A minibinder against a Planctomycetota antibiotic biosynthesis monooxygenase

The surface this binder covers is the edge of a β-strand and the helices beside it, a largely hydrophobic patch with acidic residues along its rim. It belongs to an antibiotic biosynthesis monooxygenase from Planctomycetota, and the sequence used may be just one domain of that protein. All structures here are computed, and every verdict on binding comes from a prediction about the interface, with nothing measured.

Target sequence: MKKKEAKNVITGFTHYTTKPGTGETFLFHCQAFMKQTRTESGCIHFELFQSHTCSTCFIIYHKWESAKVWEEHLNMKYTAEFINAINHIVDKVELIEASETPDTFV

Starting binder, 72 residues: EREEEFVIRRPNRNGEENVLEMRLRPDPDDPDVVSVTITVTTPNGPIVFKRTRGSRRAARILLALALLFFAQ

Modelled complex:
Amino acid sequence: MKKKEAKNVITGFTHYTTKPGTGETFLFHCQAFMKQTRTESGCIHFELFQSHTCSTCFIIYHKWESAKVWEEHLNMKYTAEFINAINHIVDKVELIEASETPDTFV
Amino acid sequence: EREEEFVIRRPNRNGEENVLEMRLRPDPDDPDVVSVTITVTTPNGPIVFKRTRGSRRAARILLALALLFFAQ
Repeated sequence: MKKKEAKNVITGFTHYTTKPGTGETFLFHCQAFMKQTRTESGCIHFELFQSHTCSTCFIIYHKWESAKVWEEHLNMKYTAEFINAINHIVDKVELIEASETPDTFV
Repeated sequence: EREEEFVIRRPNRNGEENVLEMRLRPDPDDPDVVSVTITVTTPNGPIVFKRTRGSRRAARILLALALLFFAQ
């Protein structure tokens, strides 16, 4: 199902690198976090990907109706709980902001 | 090229300090484009938050995320 684009939509890719041997722990905590995040009315997409060649390398593809909604997501209690659960295993976080190409945009 | 740097510290549960260090470099040709590196040093080692050539809004959001790790 194709989602409607708005001019305030924010798309991002957040890359996580976790410590050796911790990939399963990161995945475990992400399951509940993704379920909770997807219930937010302003969350258009929230998808986790794990690298085929690096079991501790992850990308979260996320899309929000606005930057305000994204900031509200960061302020949720369960976001803080997720970060508290995984902070000890994370080595790197990289954020890439992006837009979809024009053929999906009317 | 000119970098801006910001450092904050707080006590942690190990009797040591968590340290947040932010380095921000504006693009010389576009003041709305910046590169940011934030390092949060914790008892479990450093966590590096990175945004290469992005909006100032993205940099602010990355800082907000890093602050959640720092507050642990």

The binder lays its fourth strand along the target's edge strand, with Val48 and Lys50 making backbone hydrogen bonds to target Asp91, Val93 and Leu95. Its helix runs alongside, touching target Trp70 and Glu71 near one end and Ile83, Ile86 and Asn87 near the other. Each design is compared with the baseline, meaning the best design so far, which is initially this starting binder.

1. The changes are I61L/A64I, and relative to the baseline, predicted binding improves. Both sit on the binder's helix. Leu61 rests against target Trp70 and Glu71, just as the isoleucine did. Ala64 only grazed target Leu74, whereas Ile64 reaches both Leu74 and Glu71, and binder Arg51 stops packing against target Glu97. Fuller nonpolar packing between the helices is a plausible explanation, although the credit cannot be divided between the changes. Both are carried forward in the new baseline.

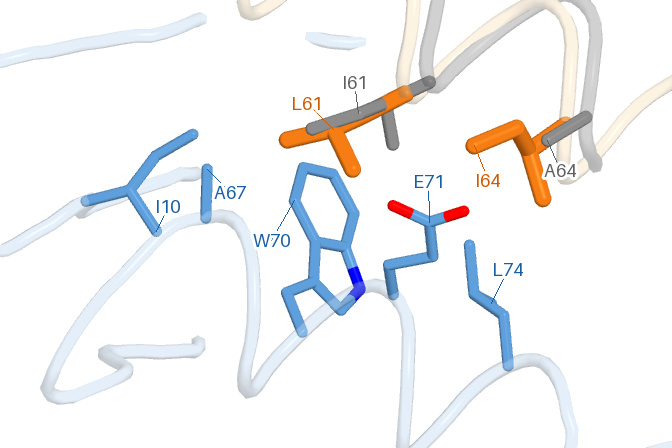
I61L/A64I near target Trp70, Glu71 and Leu74, with old side chains in gray, new ones in orange and target residues in blue. Only one of the repeated predictions is pictured each time, with dashes for its possible hydrogen bonds; the text counts only contacts that most of the models share.

2. Modeling suggests that with L65R the binder loses much of its affinity. Leu65, on the helix, lies only lightly against target Tyr16, Leu74, Ile83 and Val93, and with arginine there no reliable complex is predicted. Those neighbors make a hydrophobic pocket, so the likely problem is burying a long, charged side chain with nothing to compensate it. The baseline stays.

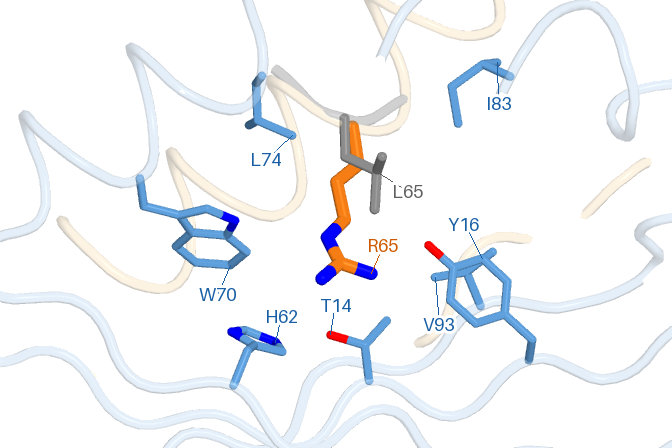
L65R, laid onto the earlier design's pose, among target Tyr16, Leu74, Ile83 and Val93.

3. What K50R/L68R does, basically, is reduce predicted binding. On the strand, Arg50 keeps the lysine's backbone hydrogen bonds to target Val93 and Leu95. On the helix, Arg68 still lies against target Ile83 and adds a hydrogen bond to the backbone of Leu74. That bond may not repay the cost of putting a charge against a nonpolar surface, but either change could be responsible. Neither is kept.

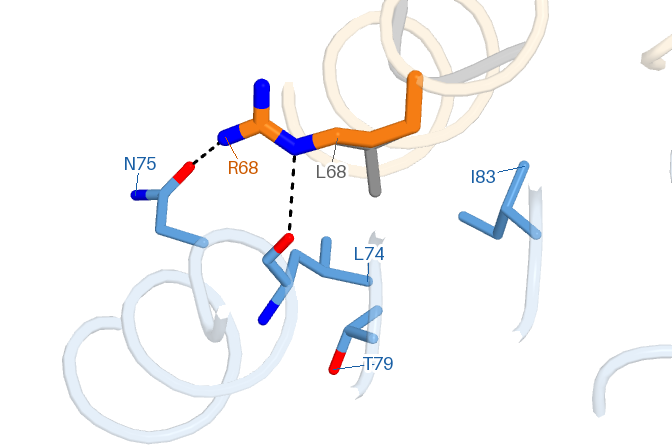
L68R beside target Leu74, Asn75, Thr79 and Ile83.

4. With R13I/A58D, predicted binding falls below the baseline. Arg13, in a binder loop, just brushed target Asn84, and isoleucine makes no lasting contact. Ala58, on the helix, sits against target Glu97, so aspartate puts one negative charge next to another. Binder Ser55 also loses its hydrogen bond to Glu97, and binder Arg60 its salt bridge to target Glu71. Charge repulsion is the natural suspect, though not isolated here, and both changes are dropped.

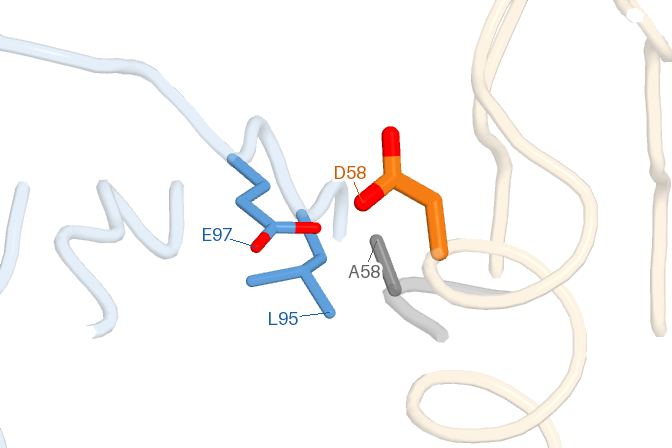
A58D next to target Leu95 and Glu97.

5. Modeling indicates that R60Y costs the binder affinity. Arg60 reaches from the helix to form a salt bridge with target Glu71. Tyrosine hydrogen-bonds to the same glutamate and packs against it, and binder Leu61 picks up a contact with target Leu74. Since the design still does worse, the charge pairing appears to be worth more than a neutral hydrogen bond and some extra packing. Arg60 stays.

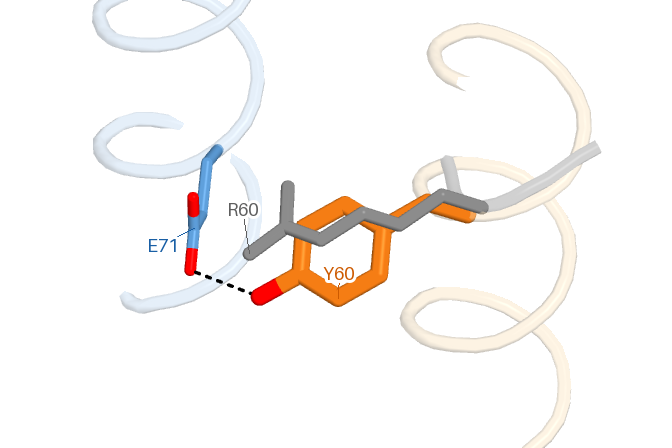
R60Y facing target Glu71.

6. The effect of L62R/Q72F is a large drop in predicted binding. In the baseline, Leu62 on the helix covers target Leu95, and the C-terminal Gln72 lies against target Asn84 and Asn87. The variant has no dependable pose from which to read new contacts. Arginine would bring charge into a leucine-to-leucine contact, while phenylalanine would put a nonpolar ring against polar amides. Either could do harm, and neither is kept.

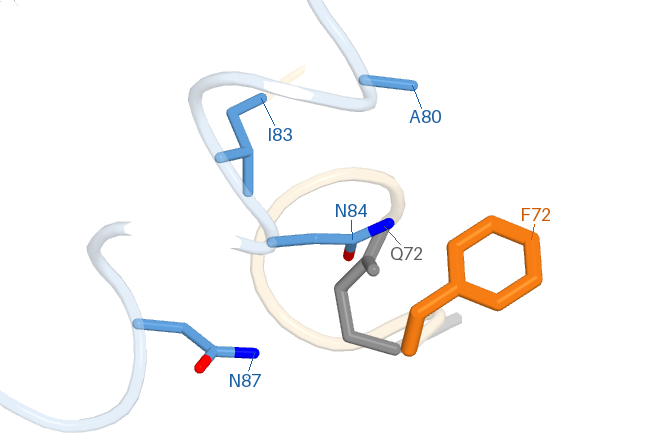
Q72F near target Ala80, Ile83, Asn84 and Asn87.

7. For S55V/F69Q, predicted binding deteriorates sharply. Ser55, at the end of the binder's fourth strand, hydrogen-bonds to target Glu97 through both backbone and side chain. Phe69, on the helix, nestles among target Ile83, Ile86, Asn87 and Val90. Valine lacks the hydroxyl and glutamine lacks the ring, and the model can no longer place the binder with confidence. Probably at least one of these anchors matters a great deal, but we cannot say which. The baseline stands.

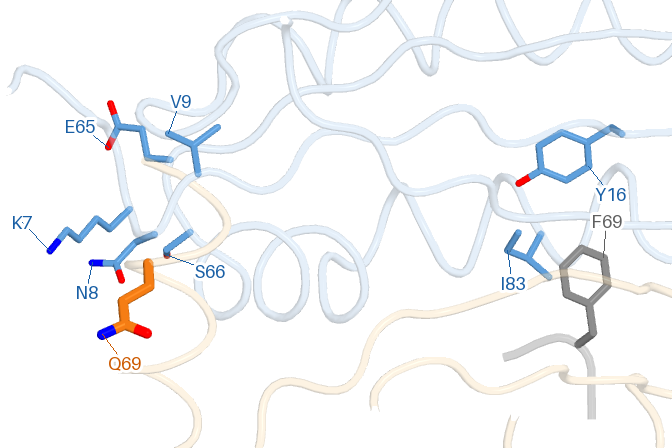
F69Q, laid onto the earlier design's pose, with target residues including Tyr16 and Ile83.

8. Modeling suggests that I47V/L61D strips away much of the binder's affinity. Ile47, on the strand, contacts target Val90, and Leu61 contacts target Trp70 and Glu71. No convincing complex emerges for the variant. Valine is a modest shortening, whereas aspartate would press a charge against a tryptophan ring and close to a glutamate. Chemistry makes Asp61 the likelier culprit, without clearing Val47. Both are discarded.

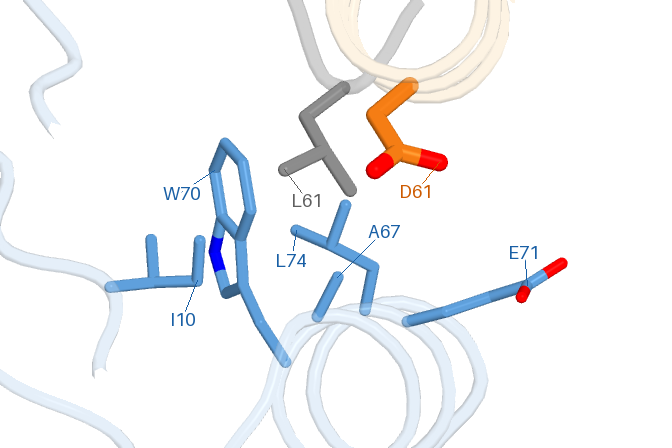
L61D among target Ala67, Trp70, Glu71 and Leu74.

9. What R13Q does is leave predicted binding about where it was. The loop arginine had only a glancing contact with target Asn84, and glutamine has no steady partner. This position seems to contribute little, which strengthens the suspicion that Asp58 caused the loss in design 4. The baseline keeps Arg13.

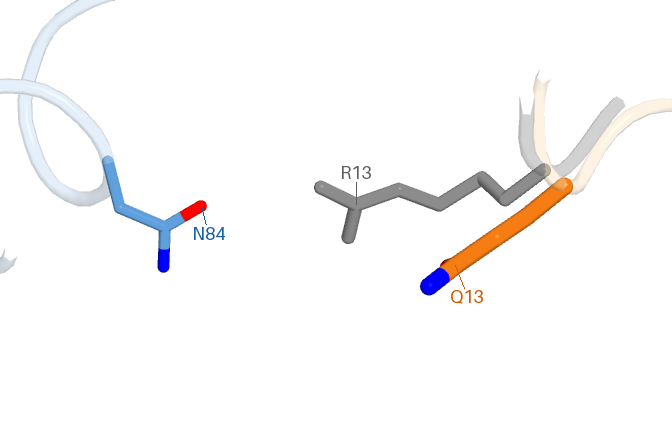
R13Q in the vicinity of target Asn84.

10. With R57H/L68F, predicted binding is far weaker than the baseline's. Both positions are on the helix, where Arg57 rests on target Ala67 and Leu68 on target Ile83. The variant's placement is too uncertain to show what the new rings touch. A rigid phenylalanine may fit poorly where leucine sat, but histidine's part cannot be separated out. Neither change is kept.

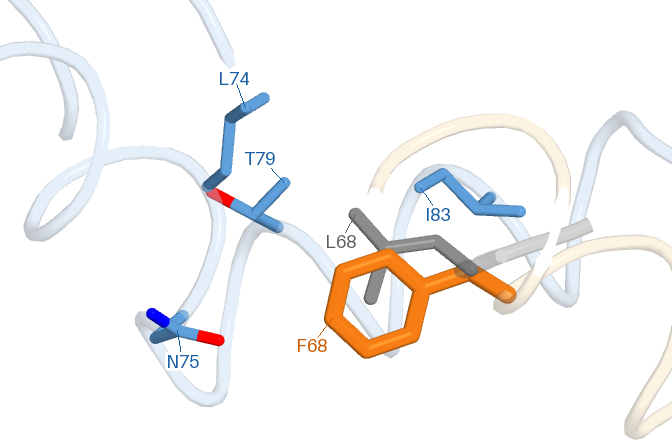
L68F beside target Leu74, Asn75, Thr79 and Ile83.

11. Modeling indicates that with G54I the binder gains affinity. Gly54, on the fourth strand, had no consistent contact, and isoleucine now packs against target Leu95 and Glu97. Binder Lys50 gives up its backbone hydrogen bond to Leu95 but packs against target Glu94 and forms a salt bridge with it, while binder Arg57 hydrogen-bonds to the backbone of target Val9. The gain belongs to this single change, probably because a β-branched side chain suits a strand and fills space that glycine left empty. Ile54 joins the baseline.

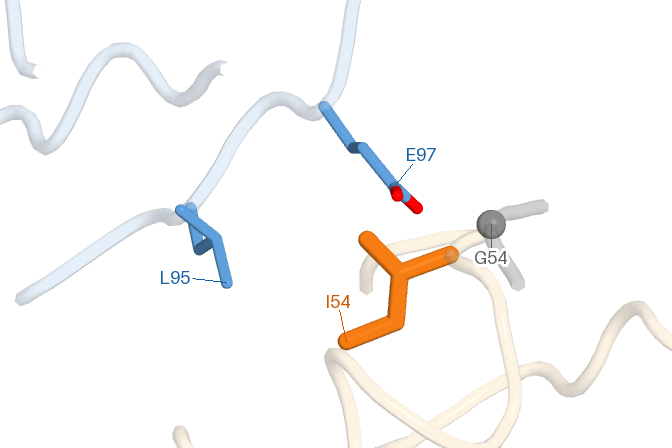
G54I next to target Leu95 and Glu97.

12. The upshot of N18R is reduced predicted binding. Asn18, on the binder's second strand, does not regularly touch the target, and arginine reaches across to hydrogen-bond with target Asn87. Binder Arg51 gains a salt bridge to target Glu94 and contact with Ile96, but Lys50 loses its hold on Glu94 and binder Leu65 comes away from target Ile83. The new peripheral bond may come at the expense of the fit elsewhere. Asn18 stays.

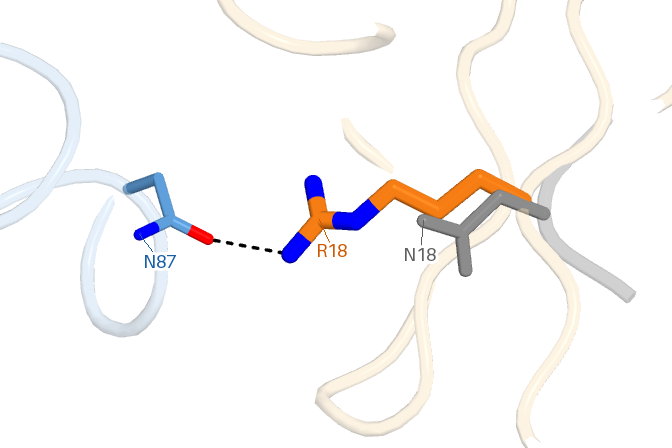
N18R and target Asn87.

13. For K50E, predicted binding falls far below the baseline. Lys50 pairs with target Glu94, whereas glutamate turns to target Lys92 and forms a salt bridge there, keeping the backbone hydrogen bond to Val93. Binder Arg51 gains packing on target Leu95 and Ile96, but Ser55 loses its backbone bond to Glu97 and Leu61 its contacts with Ala67 and Leu74. An acid beside Glu94 may unsettle the strand and, with it, the helix. The change is not kept.

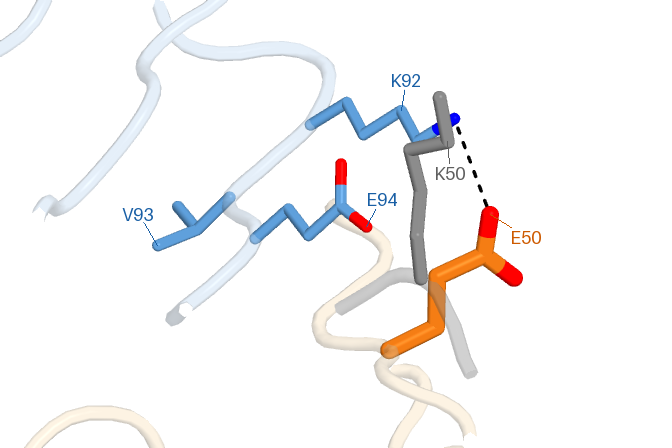
K50E along target Lys92, Val93 and Glu94.

14. Modeling suggests that I47T/L61Y brings a large loss of affinity. Thr47 still touches target Val90 and adds a hydrogen bond to its backbone. Tyr61 keeps the contacts with target Trp70, Glu71 and Leu74, and trades packing on Ala67 for a hydrogen bond to its backbone. Meanwhile binder Lys50 lets go of Glu94, and Ser55 loses its backbone bond to Glu97. The tyrosine may be too bulky or the threonine too polar; as in design 8, the two positions change together. The baseline holds.

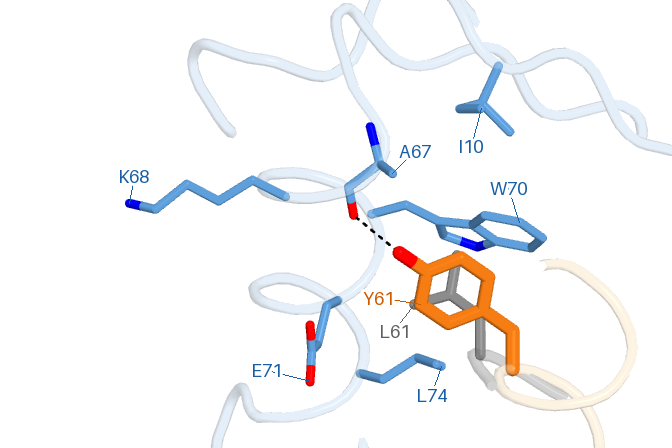
L61Y among target Ala67, Trp70, Glu71 and Leu74.

15. What R51G/R57E does, basically, is boost predicted binding. Arg51, on the strand, has no stable target contact in this baseline, and glycine only skims target Leu95. On the helix, Arg57 touched target Ile10 and hydrogen-bonded to the backbone of Val9, while Glu57 rests on Ala67 instead. Binder Lys50 recovers its backbone hydrogen bond to Leu95 and loses its contacts with Glu94, so that salt bridge is evidently dispensable. Better strand pairing may explain the gain, but the contacts do not settle which change is responsible. Both enter the baseline.

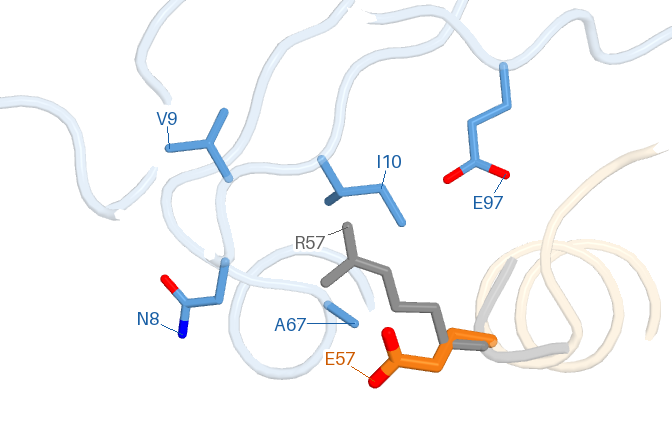
R57E near target Val9, Ile10, Ala67 and Glu97.

16. With L61F, predicted binding is weaker than the baseline's. Phenylalanine touches the same target residues as leucine, namely Ala67, Trp70, Glu71 and Leu74, so the contacts alone do not explain the loss. Taken with the tyrosine in design 14, it suggests that an aromatic ring is too large or too rigid for this site. Leu61 stays.

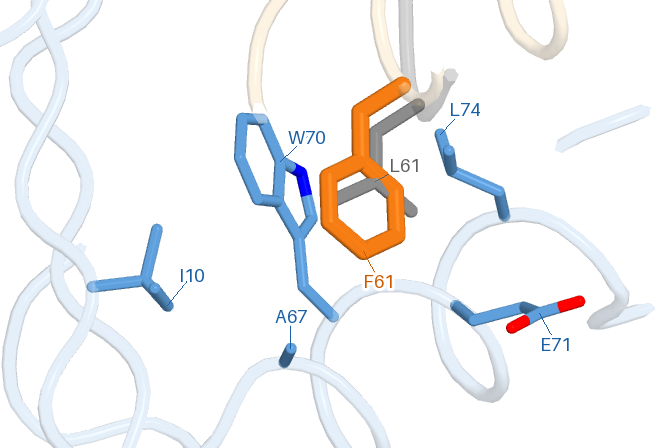
L61F among target Ala67, Trp70, Glu71 and Leu74.

17. Modeling indicates that with N44D/L61A the binder retains roughly its affinity. In the loop, Asp44 keeps the asparagine's backbone hydrogen bond to target Lys19 and its contact with His88. Ala61 reaches only target Trp70, but binder Arg60 now packs against target Glu71 and binder Leu65 against Leu74. Those neighbors may make up for the smaller side chain, or Asp44 may offset a loss. The baseline is unchanged.

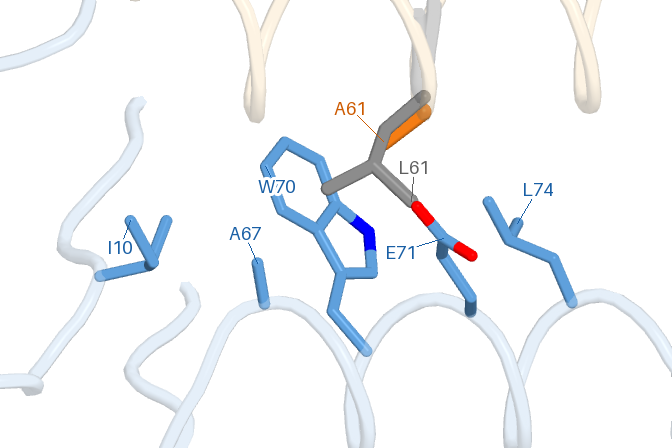
L61A among target Ala67, Trp70, Glu71 and Leu74.

18. F49I essentially leaves predicted binding as it was. Isoleucine at this strand position packs on target Val93 as phenylalanine did, and binder Phe69 now reaches Val93 too. The site seems to need hydrophobic cover without requiring a ring. With no clear gain, Phe49 stays.

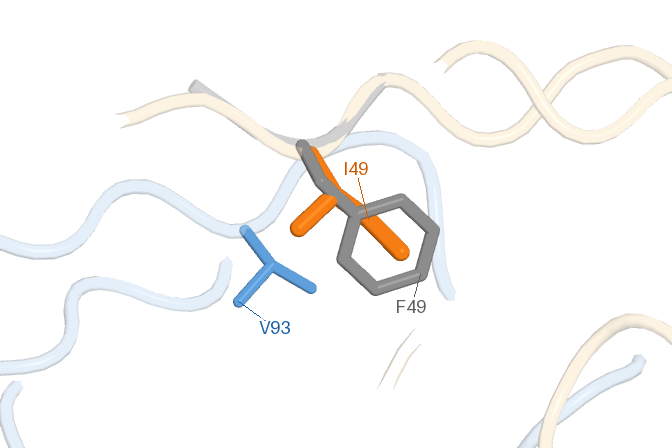
F49I against target Val93.

19. For L65M/L68I, predicted binding stays close to the baseline. Met65 settles on target Leu74, where leucine touched its pocket only loosely. Ile68 keeps the contact with target Ile83 and adds Leu74 and Ala80. These helix positions appear to accept nonpolar side chains of similar size, though the added contacts bring no clear benefit. Neither change is carried forward.

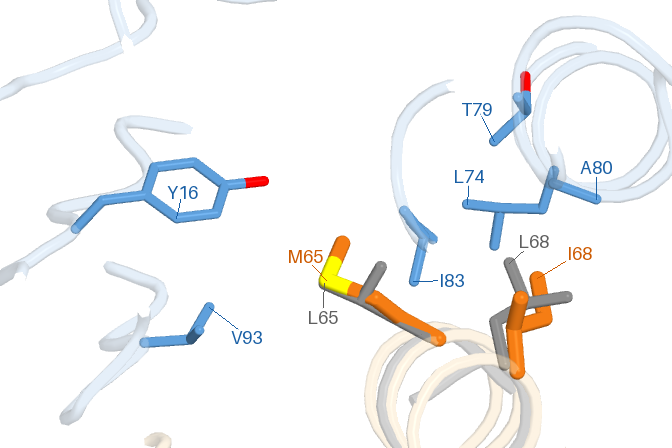
L65M/L68I near target Tyr16, Leu74, Ala80, Ile83 and Val93.

The best design overall is design 15, which carries R51G/G54I/R57E/I61L/A64I. Its interface is modeled with confidence, and it is predicted to bind far better than the starting binder.

Final sequence: EREEEFVIRRPNRNGEENVLEMRLRPDPDDPDVVSVTITVTTPNGPIVFKGTRISREAARLLLILALLFFAQ

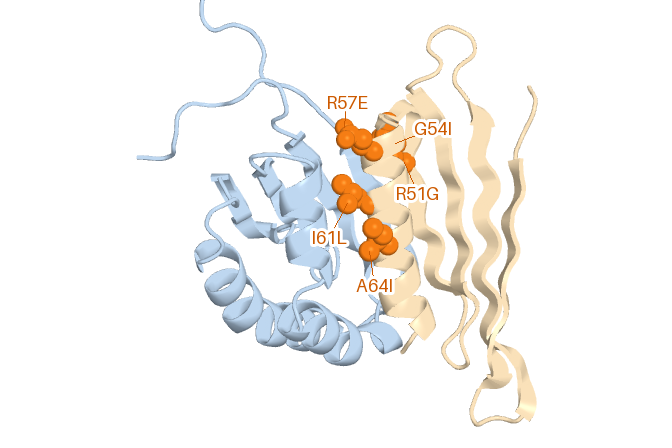
The whole final complex, with the target in pale blue, the binder in pale orange and the side chains that differ from the start as orange spheres.

The predictions favor a binder that pairs with the target's edge strand and covers the adjoining hydrophobic patch with a helix. On the binder's strand, the backbones of residues 48 and 50 bond to target Asp91, Val93 and Leu95. Ile47 covers target Val90, either phenylalanine or isoleucine at 49 covers Val93, and isoleucine does better than glycine at 54, beside Glu97.

On the binder's helix, the predictions favor aliphatic side chains: leucine at 61 and isoleucine at 64 against target Trp70, Glu71 and Leu74, leucine at 62 over Leu95, leucine or methionine at 65, and leucine or isoleucine at 68 against Ile83. Phe69 is best left among target Ile83, Ile86 and Val90, although it was only changed together with Ser55. At the acidic rim, the preferred partners are binder Arg60 for target Glu71 and binder Ser55 for target Glu97.

The clearest things to avoid, each from a single change, are arginine at binder position 65 or 18, glutamate at 50, tyrosine at 60 and phenylalanine at 61. Paired changes also argue, less firmly, against acids at 58 or 61, arginine at 62 or 68, and a ring at 68. An added hydrogen bond or salt bridge is no guarantee of better predicted binding, and this surface seems to reward a snug nonpolar fit more.